# Redesigning a minibinder for a bacterial inositol-phosphate phosphatase

Target phosphatase: MTAIDTEGVLELVREVGADLCAAFWRRAPLVDMDAVWTANDTLRCALAAQYPPIAWADGQLSEEYAQRGEYWIGDAIDGAVQFLRAIPQWCMSLTLMREGVPVFTVVYDAMHDELFHALWGHGAWYNGEPIRVSARQQQELVATRNLGPTSLQLAYVACGRLDAFWQDGADGYLSIGGTLLIQEAGGVATQADGRPYRLTSPSIVAAPPVLHASMLQRLQDRKAA

Starting binder, 63 residues: SMEGEVEKDGLTLSYEYDYDDKELYLGVKDEDGNSDNGYFIIPSEDEARELIEDFFKQYDIEL

Predicted structure:
């Protein structure tokens, strides 16, 4: 397994994110994907140079292929709807996958300089401070200024700003890193049927453990109806 | 439940809040197939209403 300089990766993500922010503001309200393509390419090239054995996932992988080896899943933007419309609620995501599971993840809201990250077995972090999911059994929305893309919503669950989140739809490339954040923050993230979350999962339910169990029950009851 | 859908400038924004389940749905999609959505447990109807309003304001839509 290739050793990762996690602080170096965080620094790279911050630098690329700063460039994205500059491009975003320079081109508002007519933002386009050129800056996003450039940011993705910068991230890919830097990681390939520093970690030659680790591949870069360039799209959808078959389930069989996704369960093998070491590879990055990187996306300079989660929130294309927002980004293209000069709406600042978007983020970057980068996740290292090993043998089908996430082992390191970064979610970076460059517009607000909020860096969420986790390394498997080492906890979840927000701008250098440890984070935990909400301790509450009942849902309470911690104030949030936006309902941004999936990666941000999962990060907000991990840090307790949002008690719970669920989504119907197959978007594992954007969600898989967030599952590591939540797990390392003491929460639970699964498919709606309670099975482990995977890149091919059709849904995600993320919450503190007790709330997660009650959410699964509600979702199963709704599906049966 | 309160619910609604608004189309503006090639976007479709949707919401639904179930008073019994305390569950808020929010979603947006564009003409090219890009979308975001989510379900949230929001115990307070007032907070759910604020979230809906804030969500629409992100897209310059006044409810």
């Amino acid at each position: 397994m290739t050793a990762i300089d996690t602080e170096g990766v965080l620094e790279l993500v911050r630098e690329v994110g700063a460039d994205l922010c500059a491009a975003f503001w320079r081109r508002a309200p007519l933002v386009d994907m050129d800056a996003v393509w450039t940011a993705n390419d910068t991230l890919r090239c830097a990681l390939a140079a520093q970690y030659p054995p680790i591949a870069w996932a360039d799209g959808q992988l078959s389930e069989e292929y996704a369960q093998r080896g070491e590879y990055w899943i990187g996306d300079a933007i989660d929130g294309a709807v927002q980004f293209l419309r000069a709406i600042p609620q978007w983020c970057m995501s980068l996740t290292l996958m090993r043998e089908g599971v996430p082992v390191f993840t970064v979610v970076y809201d460059a517009m607000h300089d909020e860096l969420f990250h986790a390394l498997w077995g080492h906890g979840a972090w927000y701008n250098g401070e440890p984070i935990r999911v909400s301790a509450r059994q009942q849902q309470e929305l911690v104030a949030t200024r936006n309902l941004g893309p999936t990666s941000l919503q999962l990060a907000y669950v991990a840090c307790g700003r949002l008690d719970a989140f669920w989504q119907d739809g197959a978007d594992g490339y954007l969600s898989i890193g967030g599952t590591l954040l939540i797990q390392e923050a003491g929460g639970v993230a699964t498919q709606a049927d309670g099975r482990p979350y995977r890149l091919t999962s059709p849904s995600i339910v993320a919450a503190p453990p007790v709330l997660h169990a009650s959410m699964l029950q509600r979702l199963q009851d709704r599906k049966a109806a | 439940s309160m619910e609604g859908e608004v189309e503006k400038d090639g976007l479709t924004l949707s919401y639904e809040y179930d008073y019994d389940d305390k569950e808020l749905y929010l979603g947006v999609k564009d003409e090219d197939g890009n979308s975001d959505n989510g379900y949230f447990i929001i115990p307070s109807e007032d907070e759910a209403r604020e979230l809906i309003e804030d969500f629409f304001k992100q897209y310059d839509i006044e409810l």

The target site includes a helical patch around Val81 and Arg85, a loop carrying Leu147, a strand at Trp166, and the positively charged Arg218 and Arg222. All structures and binding changes come from computer predictions, not measurements. Each design mutates the baseline, the best binder so far.

## Asp36 to Glu, Ile41 to Trp

Binder Asp36 contacts target Gln82 and Pro149 near the like-charged Asp78, while Ile41 meets target Gln139. Will the target be bound less tightly after these mutations?

Prediction: No, more tightly, and both enter the baseline. Glu36 stays near target Asp78, while Trp41 reaches target Gln139, Leu141 and Arg218. The broader ring may help, but neither mutation is tested alone.

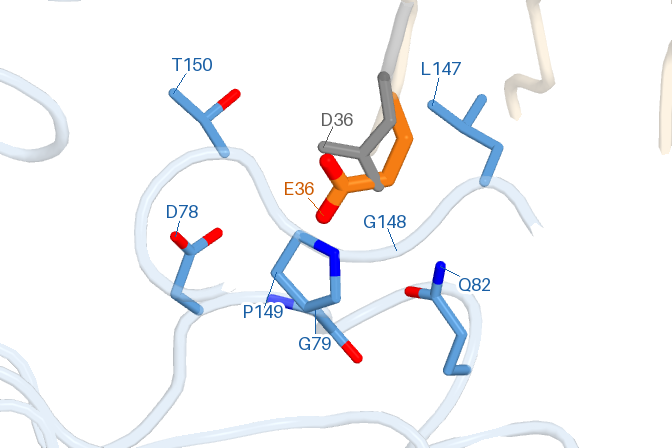
Asp36 (gray) to Glu (orange), with target Asp78, Gln82 and Pro149 in blue. Here and below, any dashes link polar atoms that lie close in one sampled model; the text goes by what most predictions agree on, which may be fewer bonds.

## Gly38 to His

Binder Gly38 only grazes target Leu147, Phe165 and Trp166. With histidine here, does the binder bind more or less avidly?

Prediction: Less avidly, it seems, so the baseline stays. His38 hydrogen-bonds to target Gln153, but binder Tyr39 loses its backbone bond to target Trp166, and binder Leu26 leaves target Leu147. In this setting, the added bulk may displace its neighbors.

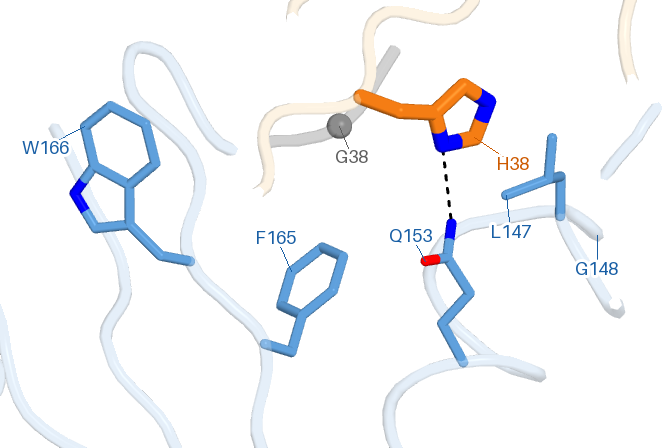
Gly38 to His, with target Leu147, Gln153 and Trp166.

## Asn34 to Phe, Gly38 to His, Trp41 to Phe

Binder Asn34 touches target Ala80, Gly38 makes little contact, and Trp41 meets target Gln139, Leu141 and Arg218. Do these mutations reduce binding?

Prediction: Yes, greatly, and none is kept. The binder cannot be placed reliably, so contacts offer no explanation.

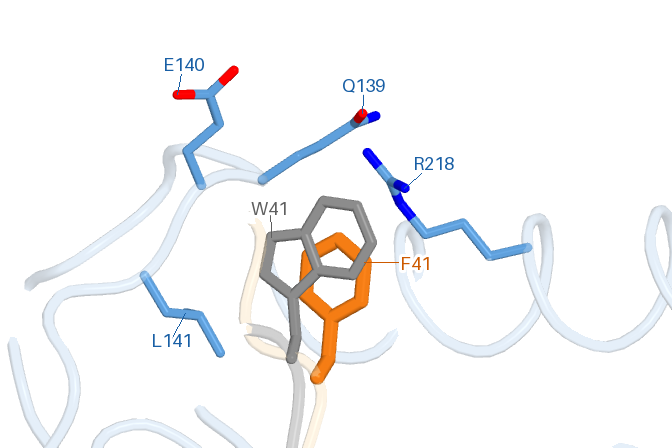
Trp41 to Phe, with target Gln139, Leu141 and Arg218.

## Leu11 to Tyr

Binder Leu11 rests against target Arg85. Does tyrosine here make the association less stable?

Prediction: No, stability is about the same, and leucine stays. Tyr11 adds contact with target Val81 and hydrogen-bonds to the backbone of target Arg85, but binder Asp9 loses its bond to that arginine. Gains and losses may cancel.

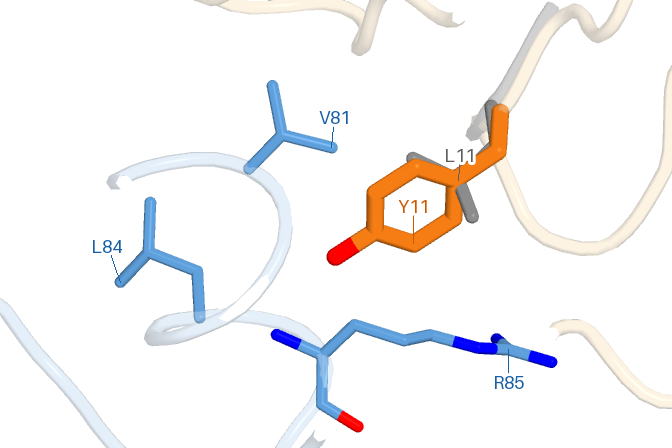
Leu11 to Tyr, with target Val81, Leu84 and Arg85.

## Gly38 to His, Trp41 to Phe

Binder Gly38 skims the target, while Trp41 lies against target Gln139, Leu141 and Arg218. Will the target be bound less tightly after both change?

Prediction: Yes, less tightly, so neither is adopted. No reliable pose emerges. The loss is milder than with Phe34 included, hinting that binder position 34 is better left as asparagine.

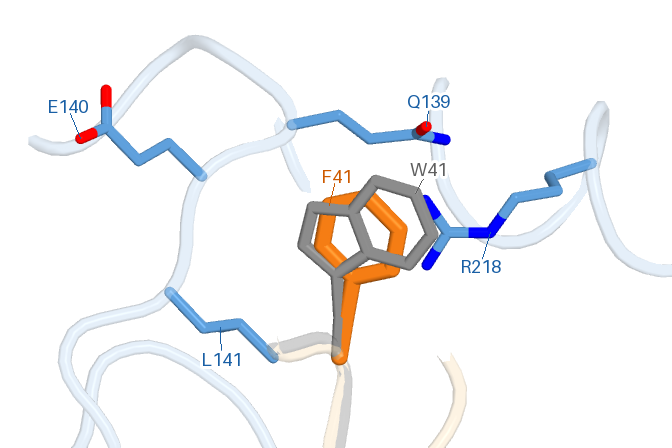
Trp41 to Phe, overlaid on the baseline pose, with target Gln139, Leu141 and Arg218.

## Asp32 to Tyr, Tyr39 to Asn, Trp41 to Phe

Binder loop residue Asp32 has no steady partner, Tyr39 pairs backbones with target Trp166, and Trp41 covers target Gln139, Leu141 and Arg218. After these mutations, is binding more or less avid?

Prediction: More avid, it seems, and all three carry forward. Tyr32 reaches target Leu84, Asn39 keeps the backbone pairing, and Phe41 settles among target Trp166, Met215, Arg218 and Leu219. Burying these largely hydrophobic surfaces plausibly helps, though the credit cannot be divided.

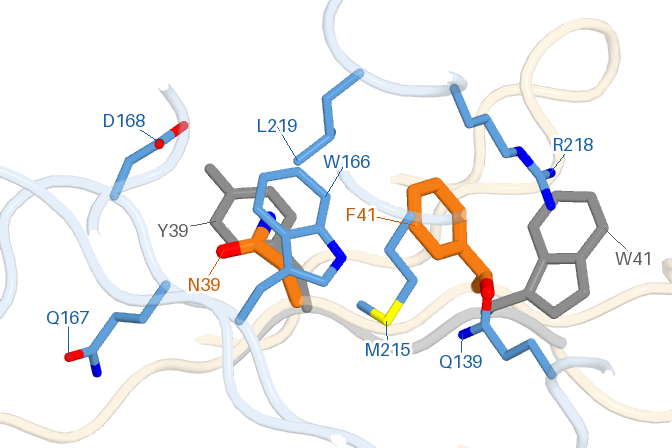
Trp41 to Phe and Tyr39 to Asn, with target Trp166, Met215 and Leu219.

## Asn39 to Tyr, Gln58 to Met

Binder Asn39 pairs with target Trp166, and Gln58, on the binder's helix, touches target Asn146. Do these mutations reduce binding?

Prediction: Yes, sharply, and the baseline stands. Tyr39 spreads over target Trp166, Gln167 and Asp168 without the backbone bond, and Met58 adds target Ile87. Binder Phe41 loses target Met215, so tyrosine may unsettle the nearby phenylalanine.

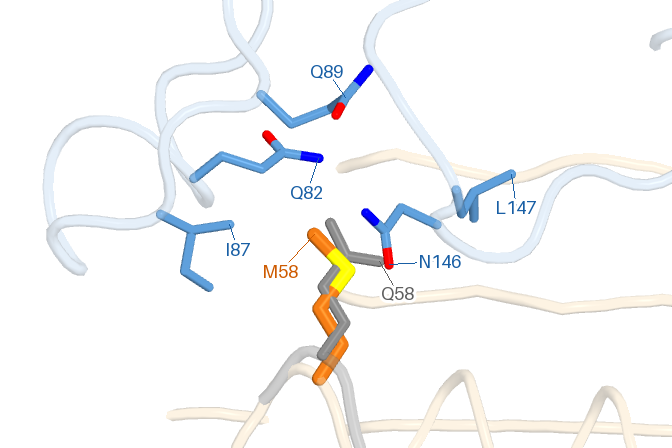
Gln58 to Met, with target Ile87, Asn146 and Leu147.

## Asn34 to Phe, Glu36 to Gln, Gly38 to His

Binder Asn34 touches target Ala80, Glu36 bonds to the backbone of target Gly79 near Asp78, and Gly38 contributes little contact. Do these mutations make the association less stable?

Prediction: Yes, less stable, and all are dropped. Phe34 gains target Met33 and Leu84, Gln36 bonds to target Gln82 and Gly148, and His38 to target Gln153. Binder Tyr59 loses target Val81, and Asn39 its backbone pairing, so the gains may come at the expense of overall fit.

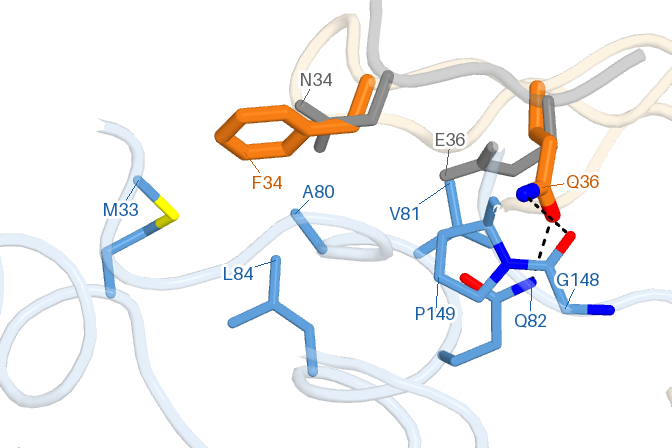
Glu36 to Gln and Asn34 to Phe, with target Met33, Ala80, Gln82 and Gly148.

## Glu36 to Asn, Phe41 to Ile

Binder Glu36 sits by target Asp78 and Gly79, and Phe41 contacts target Trp166, Met215, Arg218 and Leu219. Will the target be bound less tightly after these mutations?

Prediction: No, about equally tightly, leaving the baseline unchanged. Ile41 makes scant contact, while Asn36 bonds to target Gln82 and Gly148 and touches Leu147. Those contacts and relief from charge repulsion may offset the lost ring.

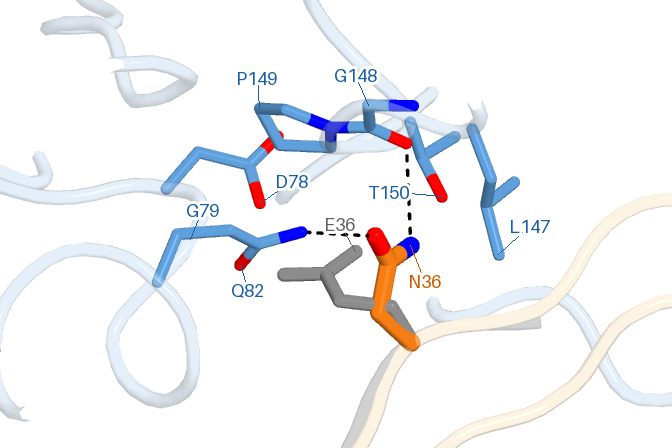
Glu36 to Asn, with target Asp78, Gln82 and Gly148.

## Gly38 to His, Gln58 to Met

Binder Gly38 brushes target Leu147, Phe165 and Trp166, and Gln58 rests on target Asn146. After this pair of mutations, does the binder bind more or less avidly?

Prediction: More avidly, it seems, making this the baseline. Binder His38, Met58 and Leu51 all close around target Leu147, although Asn39 loses its backbone pairing. Each mutation has appeared in losing designs, so the benefit may depend on burying that leucine together.

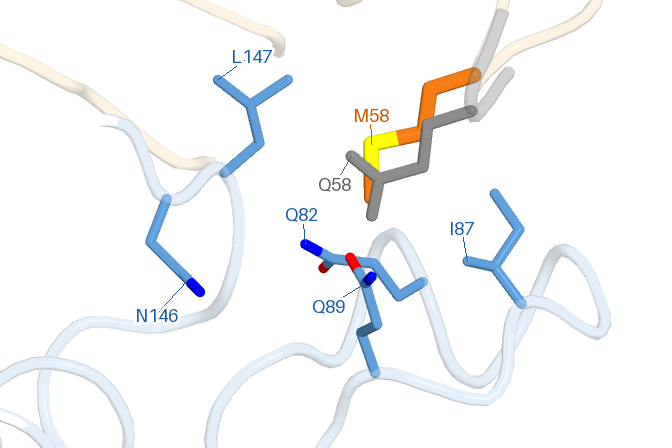
Gln58 to Met, with target Ile87, Asn146 and Leu147.

## Leu11 to Trp, Phe41 to Asp

Binder Leu11 touches target Arg85, and Phe41 nestles among target Leu141, Trp166, Met215, Arg218 and Leu219. Do these mutations reduce binding?

Prediction: Yes, severely, and both are discarded. There is no dependable pose to inspect. A carboxylate probably suits that mostly hydrophobic patch poorly, though the bulky Trp11 could also contribute.

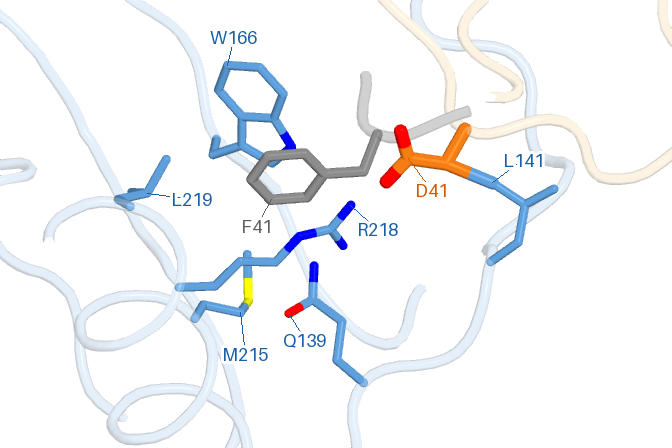
Phe41 to Asp, with target Trp166, Met215, Arg218 and Leu219.

## Tyr32 to Phe, Phe41 to Lys, Tyr59 to Ile

Binder Tyr32 covers target Leu84, Phe41 the patch around target Met215, and Tyr59 target Val81 and Ile87. Do these mutations make the association less stable?

Prediction: Yes, far less stable, so the baseline holds. The pose is uncertain. Charge at binder position 41 is again a suspect, but its effect is not isolated.

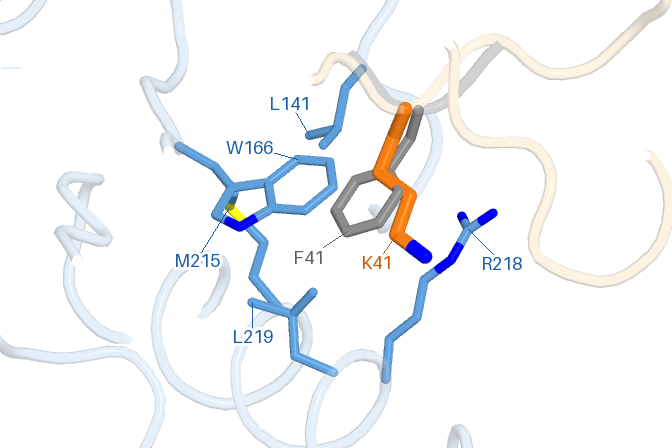
Phe41 to Lys, overlaid on the baseline pose, with target Trp166, Met215 and Leu219.

## Leu11 to Tyr on the current baseline

Binder Leu11 still leans on target Arg85. Will the target be bound less tightly with tyrosine here?

Prediction: Yes, less tightly, and leucine remains. Tyr11 touches target Val81 and Arg85, and binder Asp9 again loses its hydrogen bond. This time tyrosine supplies no replacement bond, which may explain the difference.

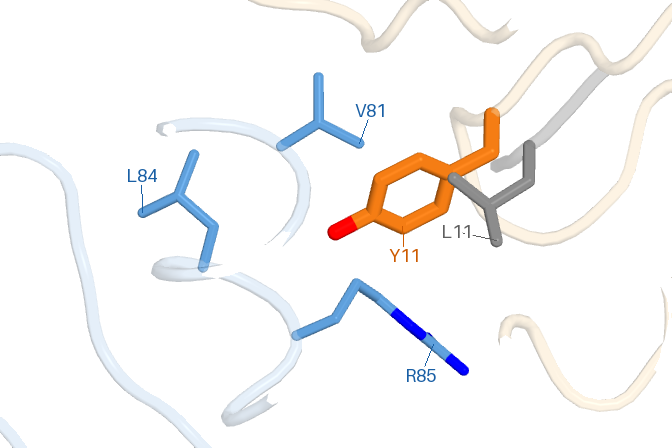
Leu11 to Tyr, with target Val81, Leu84 and Arg85.

## Asp21 to Gln, Glu23 to Ser, Tyr59 to Gln

Binder Asp21 contacts target Arg218 and Arg222, Glu23 forms a salt bridge with the latter, and Tyr59 covers target Val81 and Ile87. After these mutations, is binding more or less avid?

Prediction: Much less avid, it seems, and none is retained. No trustworthy pose results. Removing acids beside arginines and a ring from a hydrophobic surface could both be costly.

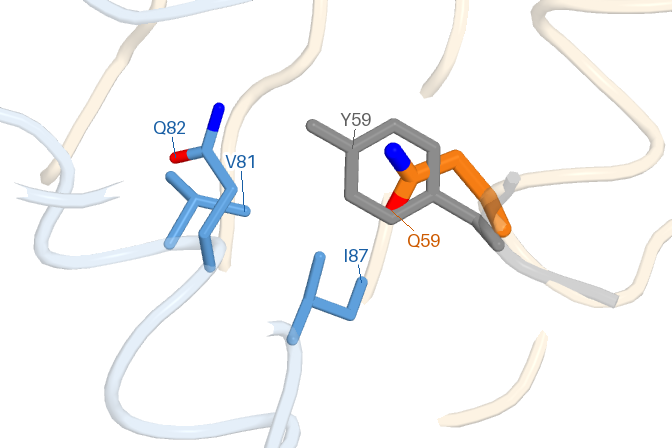
Tyr59 to Gln, overlaid on the baseline pose, with target Val81, Gln82 and Ile87.

## Lys22 to Glu

Binder Lys22 only just reaches target Arg218. Does reversing its charge reduce binding?

Prediction: No, it increases binding, and Glu22 joins the baseline. Contact remains marginal and does not explain the gain. Longer-range attraction to the target's arginines is a plausible cause.

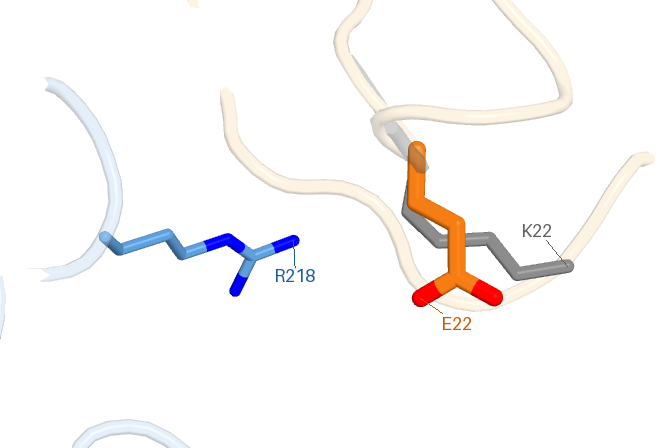
Lys22 to Glu, with target Arg218.

## Leu11 to Glu

Binder Leu11 lies along target Arg85. Does glutamate here make the association less stable?

Prediction: Yes, much less stable, so leucine is kept. Glu11 forms a salt bridge with target Arg85, but binder Asp9, Phe41 and Tyr59 lose hydrogen bonds to target Arg85, Arg145 and Gln82, respectively. The new pairing may pull the interface out of alignment.

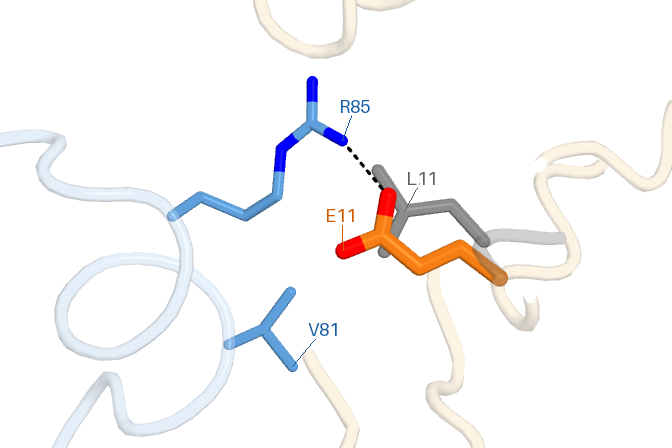
Leu11 to Glu, with target Val81 and Arg85.

## What this target wants from a binder

The best design is the baseline that gains Glu22, predicted to bind far better than the start, with a confidently modelled interface. It also carries Tyr32, Glu36, His38, Asn39, Phe41 and Met58.

Final binder: SMEGEVEKDGLTLSYEYDYDDEELYLGVKDEYGNSENHNFFIPSEDEARELIEDFFKMYDIEL

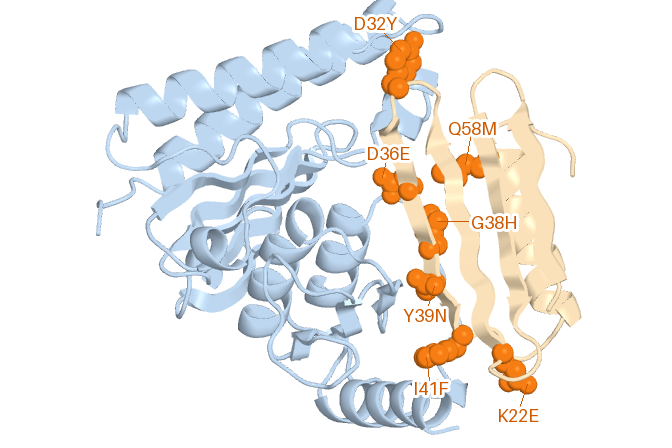
The final complex, with the target pale blue, the binder pale orange and mutated side chains as orange spheres.

The predictions favor a binder strand running alongside target Trp166, with a compact asparagine at position 39 and phenylalanine at 41 facing target Met215 and Leu219. They favor surrounding target Leu147 with binder His38, Phe40, Leu51, Phe55 and Met58, with His38 and Met58 introduced together. Binder Leu11, Tyr32 and Tyr59 supply hydrophobic cover from target Val81 to Ile87, while acids at binder positions 21 to 23 complement target Arg218 and Arg222.

The predictions argue against replacing binder Leu11 and, less certainly because other mutations come along, against charge at 41 or phenylalanine at 34. A new hydrogen bond or salt bridge needs weighing against the contacts it displaces.